Q: The target is a carrier domain-containing protein from Pseudomonadaceae.

Target sequence: MNPQMIRDEVLKALKGIAPELEIEQLRSDRSLREEVDLDSMDWLRVIEALNRSLGIAIPESDYQHVDTLDKLIAYLGQKAKSGEAEPSIRKG

Starting nanobody, numbered sequentially along the chain: QVQLVESGGGSVQAGGSLRLSCAASGYTSSISTVAWFRQAPGKGDERVAVILPRYDFTNYADSVKGRFTISQDNAKNTVYLQMNSLKPEDTALYYCASLDPDSYSTDYDNWGQGTQVTVSS

Structure prediction before any mutation:
């Protein structure tokens, strides 16, 4: 229920994985991986970073449903309302 | 360098309650995310709760939703896990982890050593 928080966390993850990103030029309704020039490993790093910061998992079967910034924020917002914390189980 | 120290573990009968603490030291102000994990014998680690201290945002594993509550006291740099209606299945080593501000690491940046919780039937 806090879309601005989710947007902020998504943008932080994108900026951290792609430091050259100019957030002001990011088009929210375009292909996110093309807008940010993410390869497959970078995409996974973004998903894992969001899993750690928000406690929300995005299974690979849903990647096609989160392929723009707008869709990703909406997806995470819906999952946050359901209150699920799916693990990326790790012990460092 | 942030250090995390858990406390509050112990033994309790099923149906009982415990409150765990995760005290952070060695860093000035805010940690972006704190998570509680548990590791039961013969099982992998499970993240049971997450809090983002700057926001009114918490998230729970289905296995504990409605029974566990994560909260914080910013003045003490401490995050709590209130565990109610405890079951023998909740027996585990409980430990906390945190992300540093603006961290984009593929793992949590800081980990505690854990506190044991044992729930007898």
């Amino acid at each position: 229920m806090n879309p601005q928080m989710i947007r902020d966390e998504v943008l932080k993850a994108l900026k951290g994985i792609a430091p050259e990103l100019e957030i002001e030029q990011l088009r929210s309704d375009r292909s996110l991986r093309e807008e940010v020039d993410l390869d497959s490993m970078d995409w996974l790093r973004v998903i894992e970073a969001l899993n750690r910061s928000l406690g929300i998992a995005i299974p690979e079967s849903d990647y096609q449903h989160v392929d723009t910034l707008d869709k990703l924020i909406a997806y995470l917002g819906q999952k946050a309302k359901s209150g699920e914390a799916e693990p990326s189980i790790r012990k460092g | 360098q942030v250090q995390l120290v858990e406390s509050g573990g112990g033994s309790v009968q099923a149906g009982g309650s415990l409150r765990l603490s995760c005290a952070a030291s060695g860093y000035t102000s805010s940690i972006s995310t704190v998570a509680w994990f548990r590791q039961a014998p013969g099982k992998g680690d499970e993240r049971v709760a997450v809090i983002l201290p700057r926001y009114d945002f918490t998230n729970y594993a289905d296995s504990v939703k409605g029974r566990f509550t994560i909260s914080q006291d910013n003045a003490k740099n401490t995050v709590y896990l209130q565990m109610n209606s405890l079951k023998p299945e909740d027996t585990a080593l409980y430990y906390c982890a945190s992300l540093d501000p603006d961290s984009y690491s593929t793992d949590y940046d800081n980990w505690g050593q854990g506190t044991q919780v044992t729930v007898s039937s």

A: Every structure and outcome here is computed with a structural model, so the effects are plausible but have not been measured.

Q: What does L99M+D102G+S105T+Y108I do to the nanobody?

A: Predicted affinity is much lower. In the starting binder's CDR3, L99 rests against target R52 and S53, while Y108 lies along R52 and hydrogen-bonds to its backbone. D102 and S105 only graze the target. Isoleucine lacks tyrosine's ring and hydroxyl, a plausible cost, but the model cannot place this variant reliably, so its new contacts are unknown.

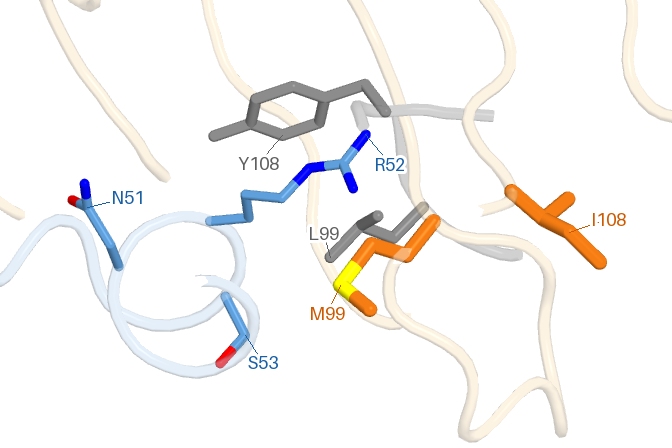
Binder mutations L99M and Y108I near target N51, R52 and S53, with old side chains gray, new ones orange and target residues blue. In every panel, a dashed line is a polar contact in that particular model; the text goes by what most predictions agree on, which may be fewer bonds.

Q: And D107L+Y108I?

A: The calculation strongly disfavors it, and the binding geometry is again uncertain. Binder D107 makes only glancing contact with target R52 and G92. The shared Y108I casts suspicion on the lost tyrosine, although removing a negative charge near R52 could also matter.

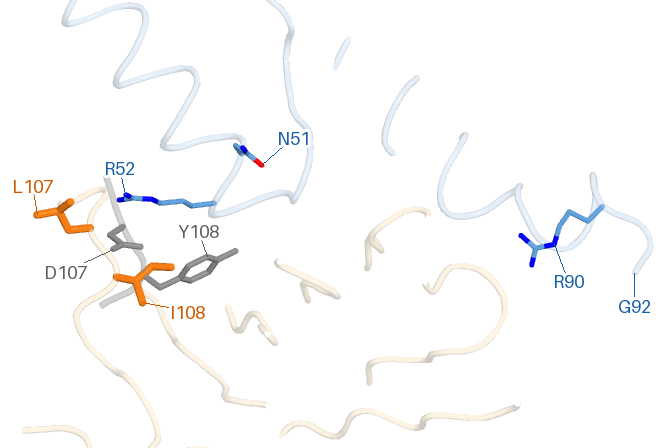
Y108I and D107L with target N51, R52, R90 and G92.

Q: How does F57Y+T58R in CDR2 fare?

A: It is a better predicted binder and becomes the parent sequence. Binder F57 sits against target M5, L54 and A80. Tyrosine keeps that nonpolar fit and adds a hydrogen bond to the L54 backbone, presumably through its hydroxyl. Binder R58 brushes target G83 and E84, where threonine had no steady contact, and binder L52 loses touch with target L54. The new bond is the likeliest gain, though the mutations are not tested separately.

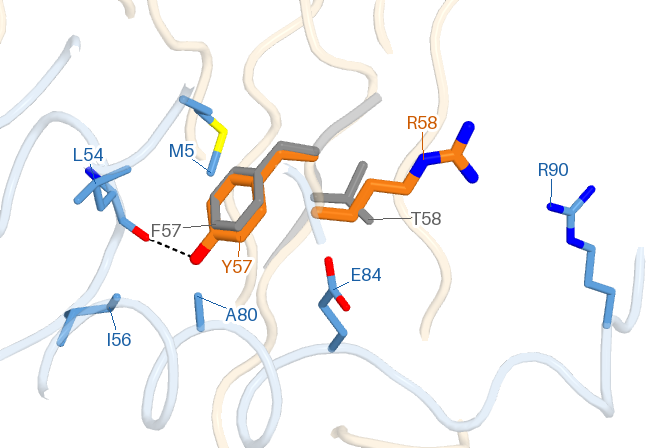
F57Y and T58R with target M5, L54, A80 and E84.

Q: What about S32P+L99K?

A: Predicted affinity is essentially unchanged, and the parent sequence stays. Binder P32 loses serine's faint contact with target K12, and K99 gives up leucine's hold on R52 and S53. Binder T33 and V50 also let go. In exchange, binder F37 meets target R52, N59 meets G55, and P101 forms a backbone hydrogen bond to K12. The shifts seem to cancel, suggesting that L99's contacts are replaceable.

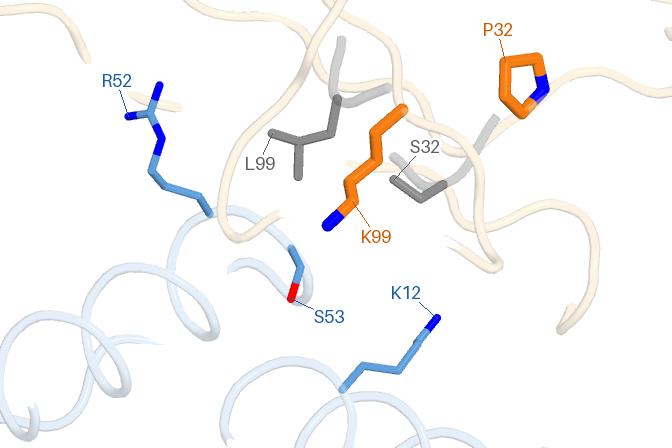
L99K and S32P with target K12, R52 and S53.

Q: What happens with Y55I+Y57R?

A: This is predicted to destabilize the complex severely. In the parent sequence, binder Y55 touches target N2 and M5 and hydrogen-bonds to D8, while Y57 covers M5, L54 and A80. The variant has no dependable placement. It removes both rings around target M5 and brings a charge to a largely nonpolar patch, either of which could be costly.

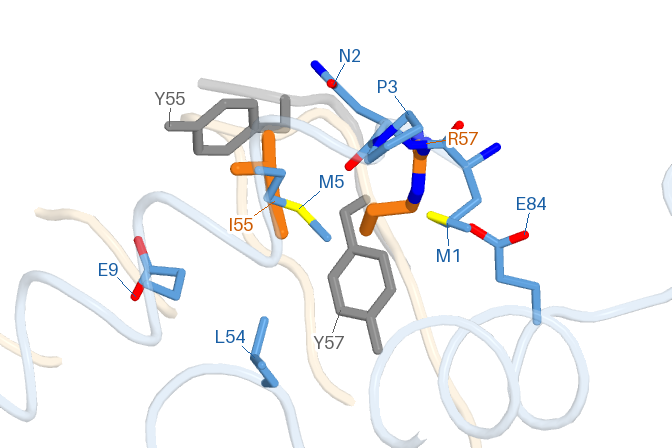
Y57R and Y55I laid onto the parent sequence's pose, near target N2, M5, L54 and E84.

Q: How about Y55P+Y108E?

A: It is a far poorer predicted binder, with no clear binding arrangement. The binder loses one tyrosine at target M5 and D8 and another at R52. Proline may distort CDR2, and glutamate, despite complementing arginine's charge, has no flat ring to lay against it.

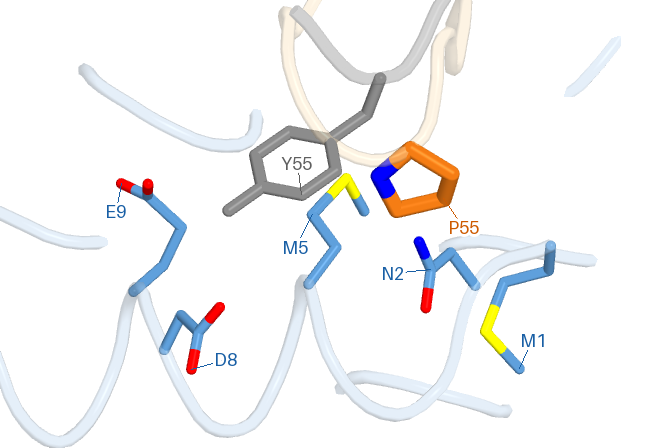
Y55P laid onto the parent sequence's pose, near target N2, M5 and D8.

Q: What is the effect of L52Q+Y55R?

A: It is expected to hurt badly, and the model settles on no trustworthy complex. Binder L52 lies against target M5 and E9, with Y55 also on M5. Arginine could in principle pair with the nearby acids, but both replacements are more polar and probably cover the methionine less well.

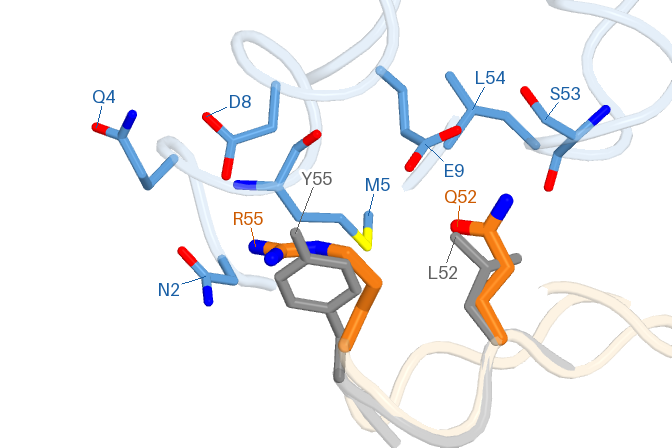
Y55R and L52Q laid onto the parent sequence's pose, near target M5, D8 and E9.

Q: And S32Y+L52V+Y57H+L99F?

A: Predicted affinity falls steeply. Valine shortens the binder's reach toward target M5 and E9, and histidine offers a smaller, more polar ring to M5, L54 and A80. Meanwhile, binder positions 32 and 99 grow bulkier near target K12 and R52. With no reliable structure, the blame cannot be divided.

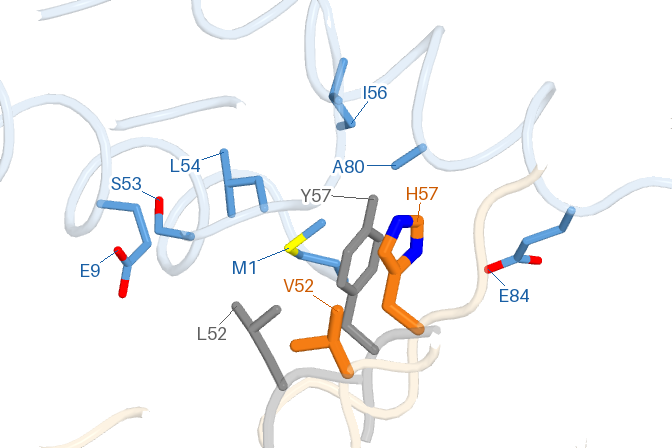
Y57H and L52V with target E9, S53, L54 and A80.

Q: How does S32L+L52P+R58Q+S105G do?

A: It is heavily disfavored by the calculation, and its placement is unresolved. Binder S32 and R58 have only marginal contacts, while S105 has a backbone hydrogen bond to target R52. Proline may cost the contact with target M5 and E9 and strain the CDR2 strand, and glycine may loosen CDR3.

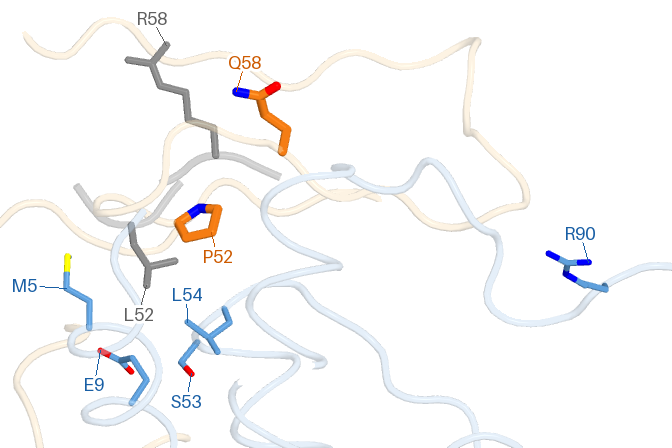
L52P and R58Q with target M5, E9, L54 and R90.

Q: What does S32M+D107Y do?

A: Predicted affinity is lower. Binder Y107 leans on target R52, which aspartate only grazed, and P101 gains a backbone hydrogen bond to K12. However, M32 finds no steady partner, binder T33 loses target S53, and V50 loses G55. Similar losses accompany S32P+L99K without a penalty, so the contacts do not fully explain this result.

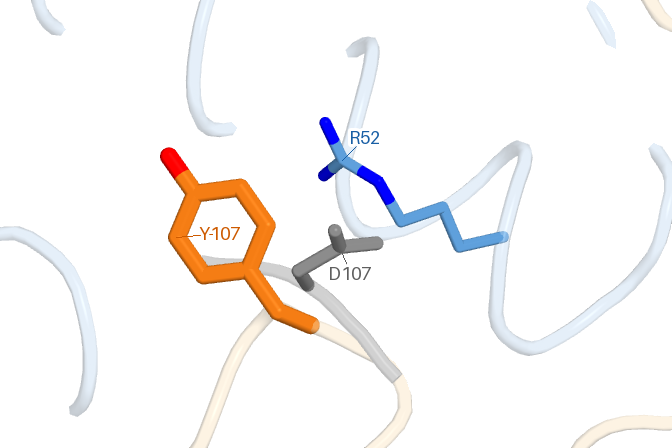
D107Y beside target R52, with the parent sequence's structure laid onto the variant's pose.

Q: What about Y55R+L99P?

A: The variant is predicted to destabilize the complex greatly and cannot be positioned with confidence. The binder again loses Y55's ring at target M5, while proline constrains CDR3 where leucine met R52 and S53. Every replacement of Y55 so far accompanies a large drop, though always alongside another mutation.

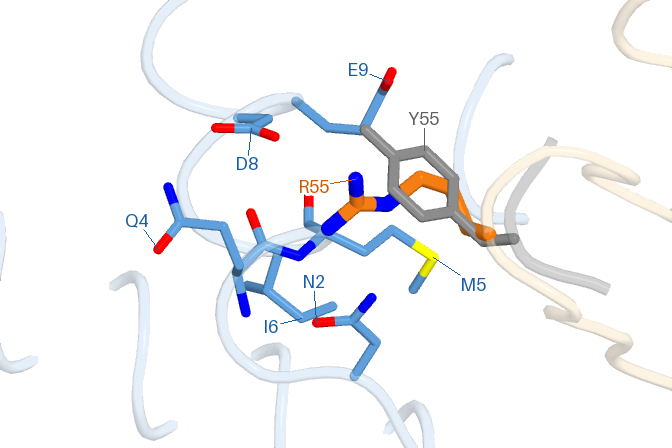
Y55R laid onto the parent sequence's pose, near target N2, M5, D8 and E9.

Q: How does V50L+P101R fare?

A: The calculation favors it, making it the new parent sequence. Binder V50 in CDR2 reaches only target G55, whereas the longer leucine also reaches L54, plausibly filling out the nonpolar contact. In CDR3, R101 skims target K12, where proline had no steady contact. Binder Y57 gains target E84, and N59 takes over from R47 against G55. Leucine offers the clearer explanation, but releasing the proline may contribute.

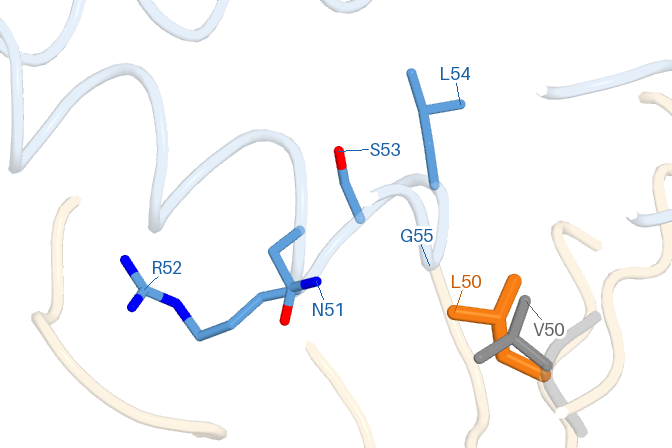
V50L with target S53, L54 and G55.

Q: And L52F+L99I+R101E+D107W?

A: This is a much poorer predicted binder. Binder F52 still meets target M5 and E9, I99 keeps S53 but loses R52, and W107 grazes R52 just as aspartate did. Binder E101 and S103 even gain backbone hydrogen bonds to target K12. These contacts do not account for so large a drop, though the rigid phenylalanine may fit less comfortably than leucine.

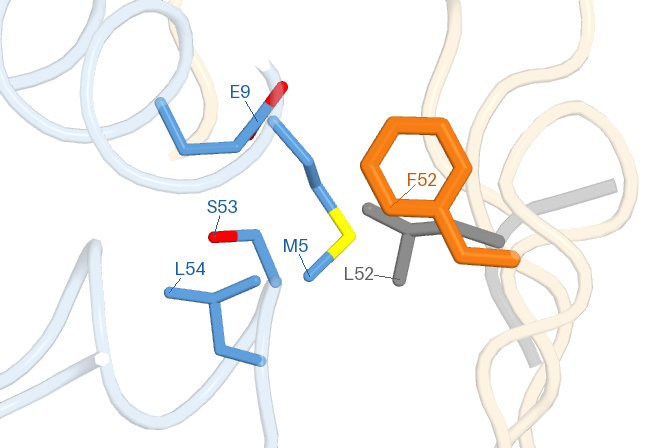
L52F with target M5, E9, S53 and L54.

Q: What happens with T33D+Y57Q?

A: Predicted affinity drops sharply, and no convincing complex emerges. Binder T33 in CDR1 hydrogen-bonds to the backbone of target S53, where a charged aspartate may be hard to accommodate. Glutamine at binder position 57 can form hydrogen bonds but lacks the broad ring that covers target M5, L54 and A80.

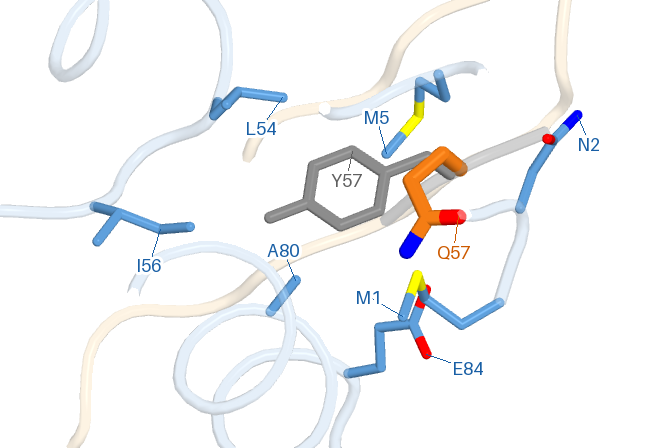
Y57Q laid onto the parent sequence's pose, near target M5, L54, A80 and E84.

Q: How about T33P+Y55H+N59D+Y104W?

A: It is expected to hurt greatly. The mutations alter the binder's contacts with target S53, with M5 and D8, with G55 and G83, and with G16, respectively. Aspartate brings negative charge toward the target's acidic E84, and tryptophan may be too large beside G16. The variant's geometry is too uncertain to check either idea.

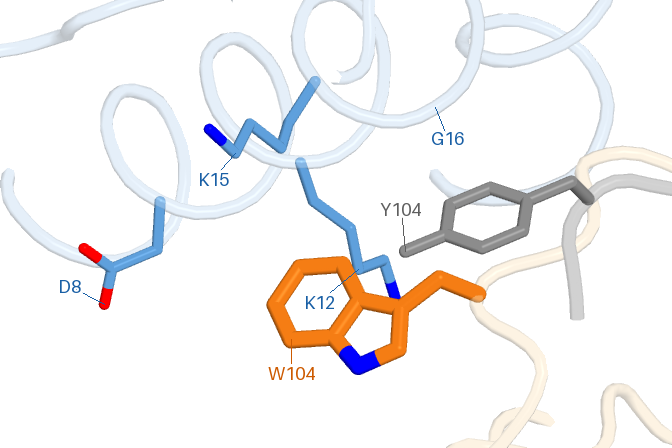
Y104W laid onto the parent sequence's pose, near target K12, K15 and G16.

Q: What does T33A+R58P do?

A: The calculation disfavors it by a wide margin and yields no reliable arrangement. Alanine removes the binder's branched side chain and hydroxyl at target S53. Binder R58 hardly contacts the target, but proline there could bend the strand carrying Y57 and N59.

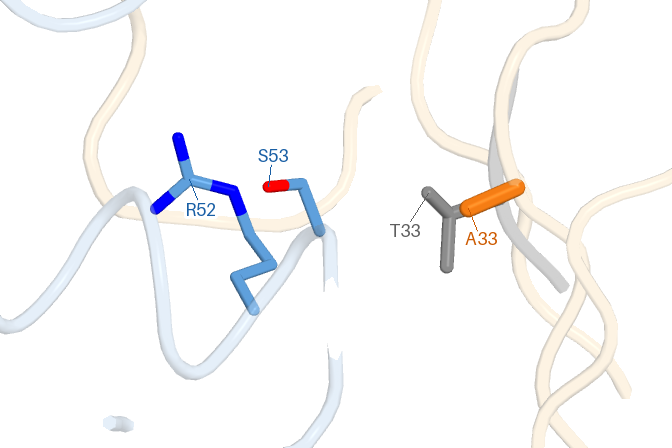
T33A with target R52 and S53.

Q: And Y57N+R58Q+Y104F+T106I?

A: Predicted affinity is far lower, with the binder's position left in doubt. Binder Y104 rests on target G16 and T106 bonds to R52 through the backbone, contacts their replacements could in principle keep. The stronger suspect is Y57N, which puts a small polar group at the target's M5, L54 and A80 patch.

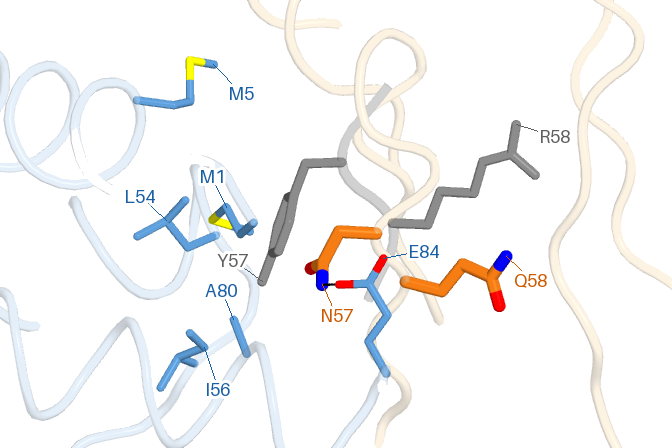
Y57N and R58Q with target M5, L54, A80 and E84.

Q: How does L50I+Y57W fare?

A: The calculation finds little to choose between it and the parent sequence, which is retained. Binder W57 covers the same target residues as tyrosine, trading the hydrogen bond to L54 for one to E84. Binder I50 keeps target L54 but loses G55, where R47 replaces N59. This suggests that a large aromatic ring at position 57 matters more than a particular hydrogen bond.

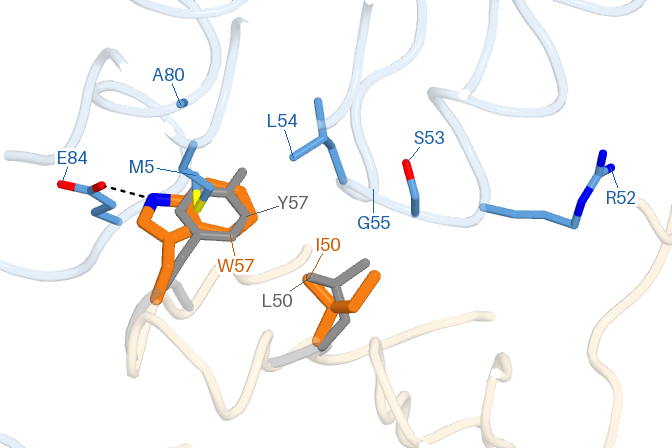
Y57W and L50I with target M5, L54, G55, A80 and E84.

Q: What about S32H+T33V+L52M+T106V?

A: Predicted affinity is higher, and this becomes the parent sequence. Binder H32 sits against target E9 and hydrogen-bonds to it, where serine only skimmed K12. V33, similar in shape to threonine, trades the hydrogen bond to target S53 for close contact. Flexible M52 keeps target M5 and E9 and adds S53, while V106 preserves the backbone bond to R52. Binder Y55 loses its bond to target D8, and Y57 loses E84. A closer fit around E9 and S53 probably outweighs those losses, though no single mutation can be credited.

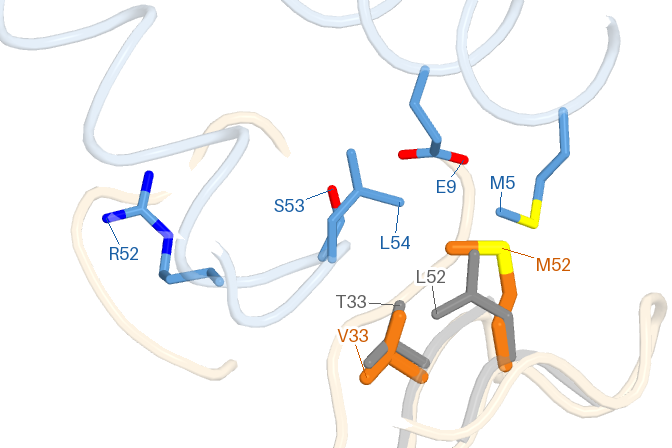
L52M and T33V with target M5, E9, S53 and L54.

Q: Which design is best overall?

A: That last variant, a far better predicted binder than the start, with a confidently modelled interface. It carries S32H+T33V+V50L+L52M+F57Y+T58R+P101R+T106V.

Final sequence: QVQLVESGGGSVQAGGSLRLSCAASGYTSSIHVVAWFRQAPGKGDERVALIMPRYDYRNYADSVKGRFTISQDNAKNTVYLQMNSLKPEDTALYYCASLDRDSYSVDYDNWGQGTQVTVSS

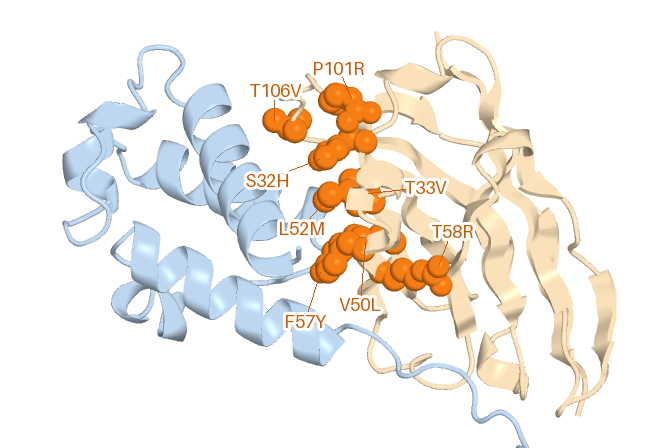
The final complex, with the target pale blue, the binder pale orange and side chains that differ from the start as orange spheres.

Q: What does this target want from a binder?

A: The predictions favor nonpolar coverage of target M5, L54 and A80 by CDR2. That means a large aromatic at binder position 57, tyrosine or tryptophan, with tyrosine at 55, leucine or isoleucine at 50, and methionine or leucine at 52. In CDR1, they favor histidine at 32 facing target E9, and a small branched residue, valine or threonine, at 33 beside S53.

Around target R52, they favor keeping binder Y108 and the backbone hydrogen bonds from positions 105 and 106. Binder L99 adds contact there, R101 and Y104 meet target K12 and G16, and framework R47, Y60 and K65 hold N51 and the S82 to A85 stretch.

The predictions argue against small or charged replacements for the tyrosines at binder positions 55, 57 and 108, polar residues at 52, and proline in CDR2. Because the mutations all come in combination, these recurring patterns are firmer than the verdict on any one substitution.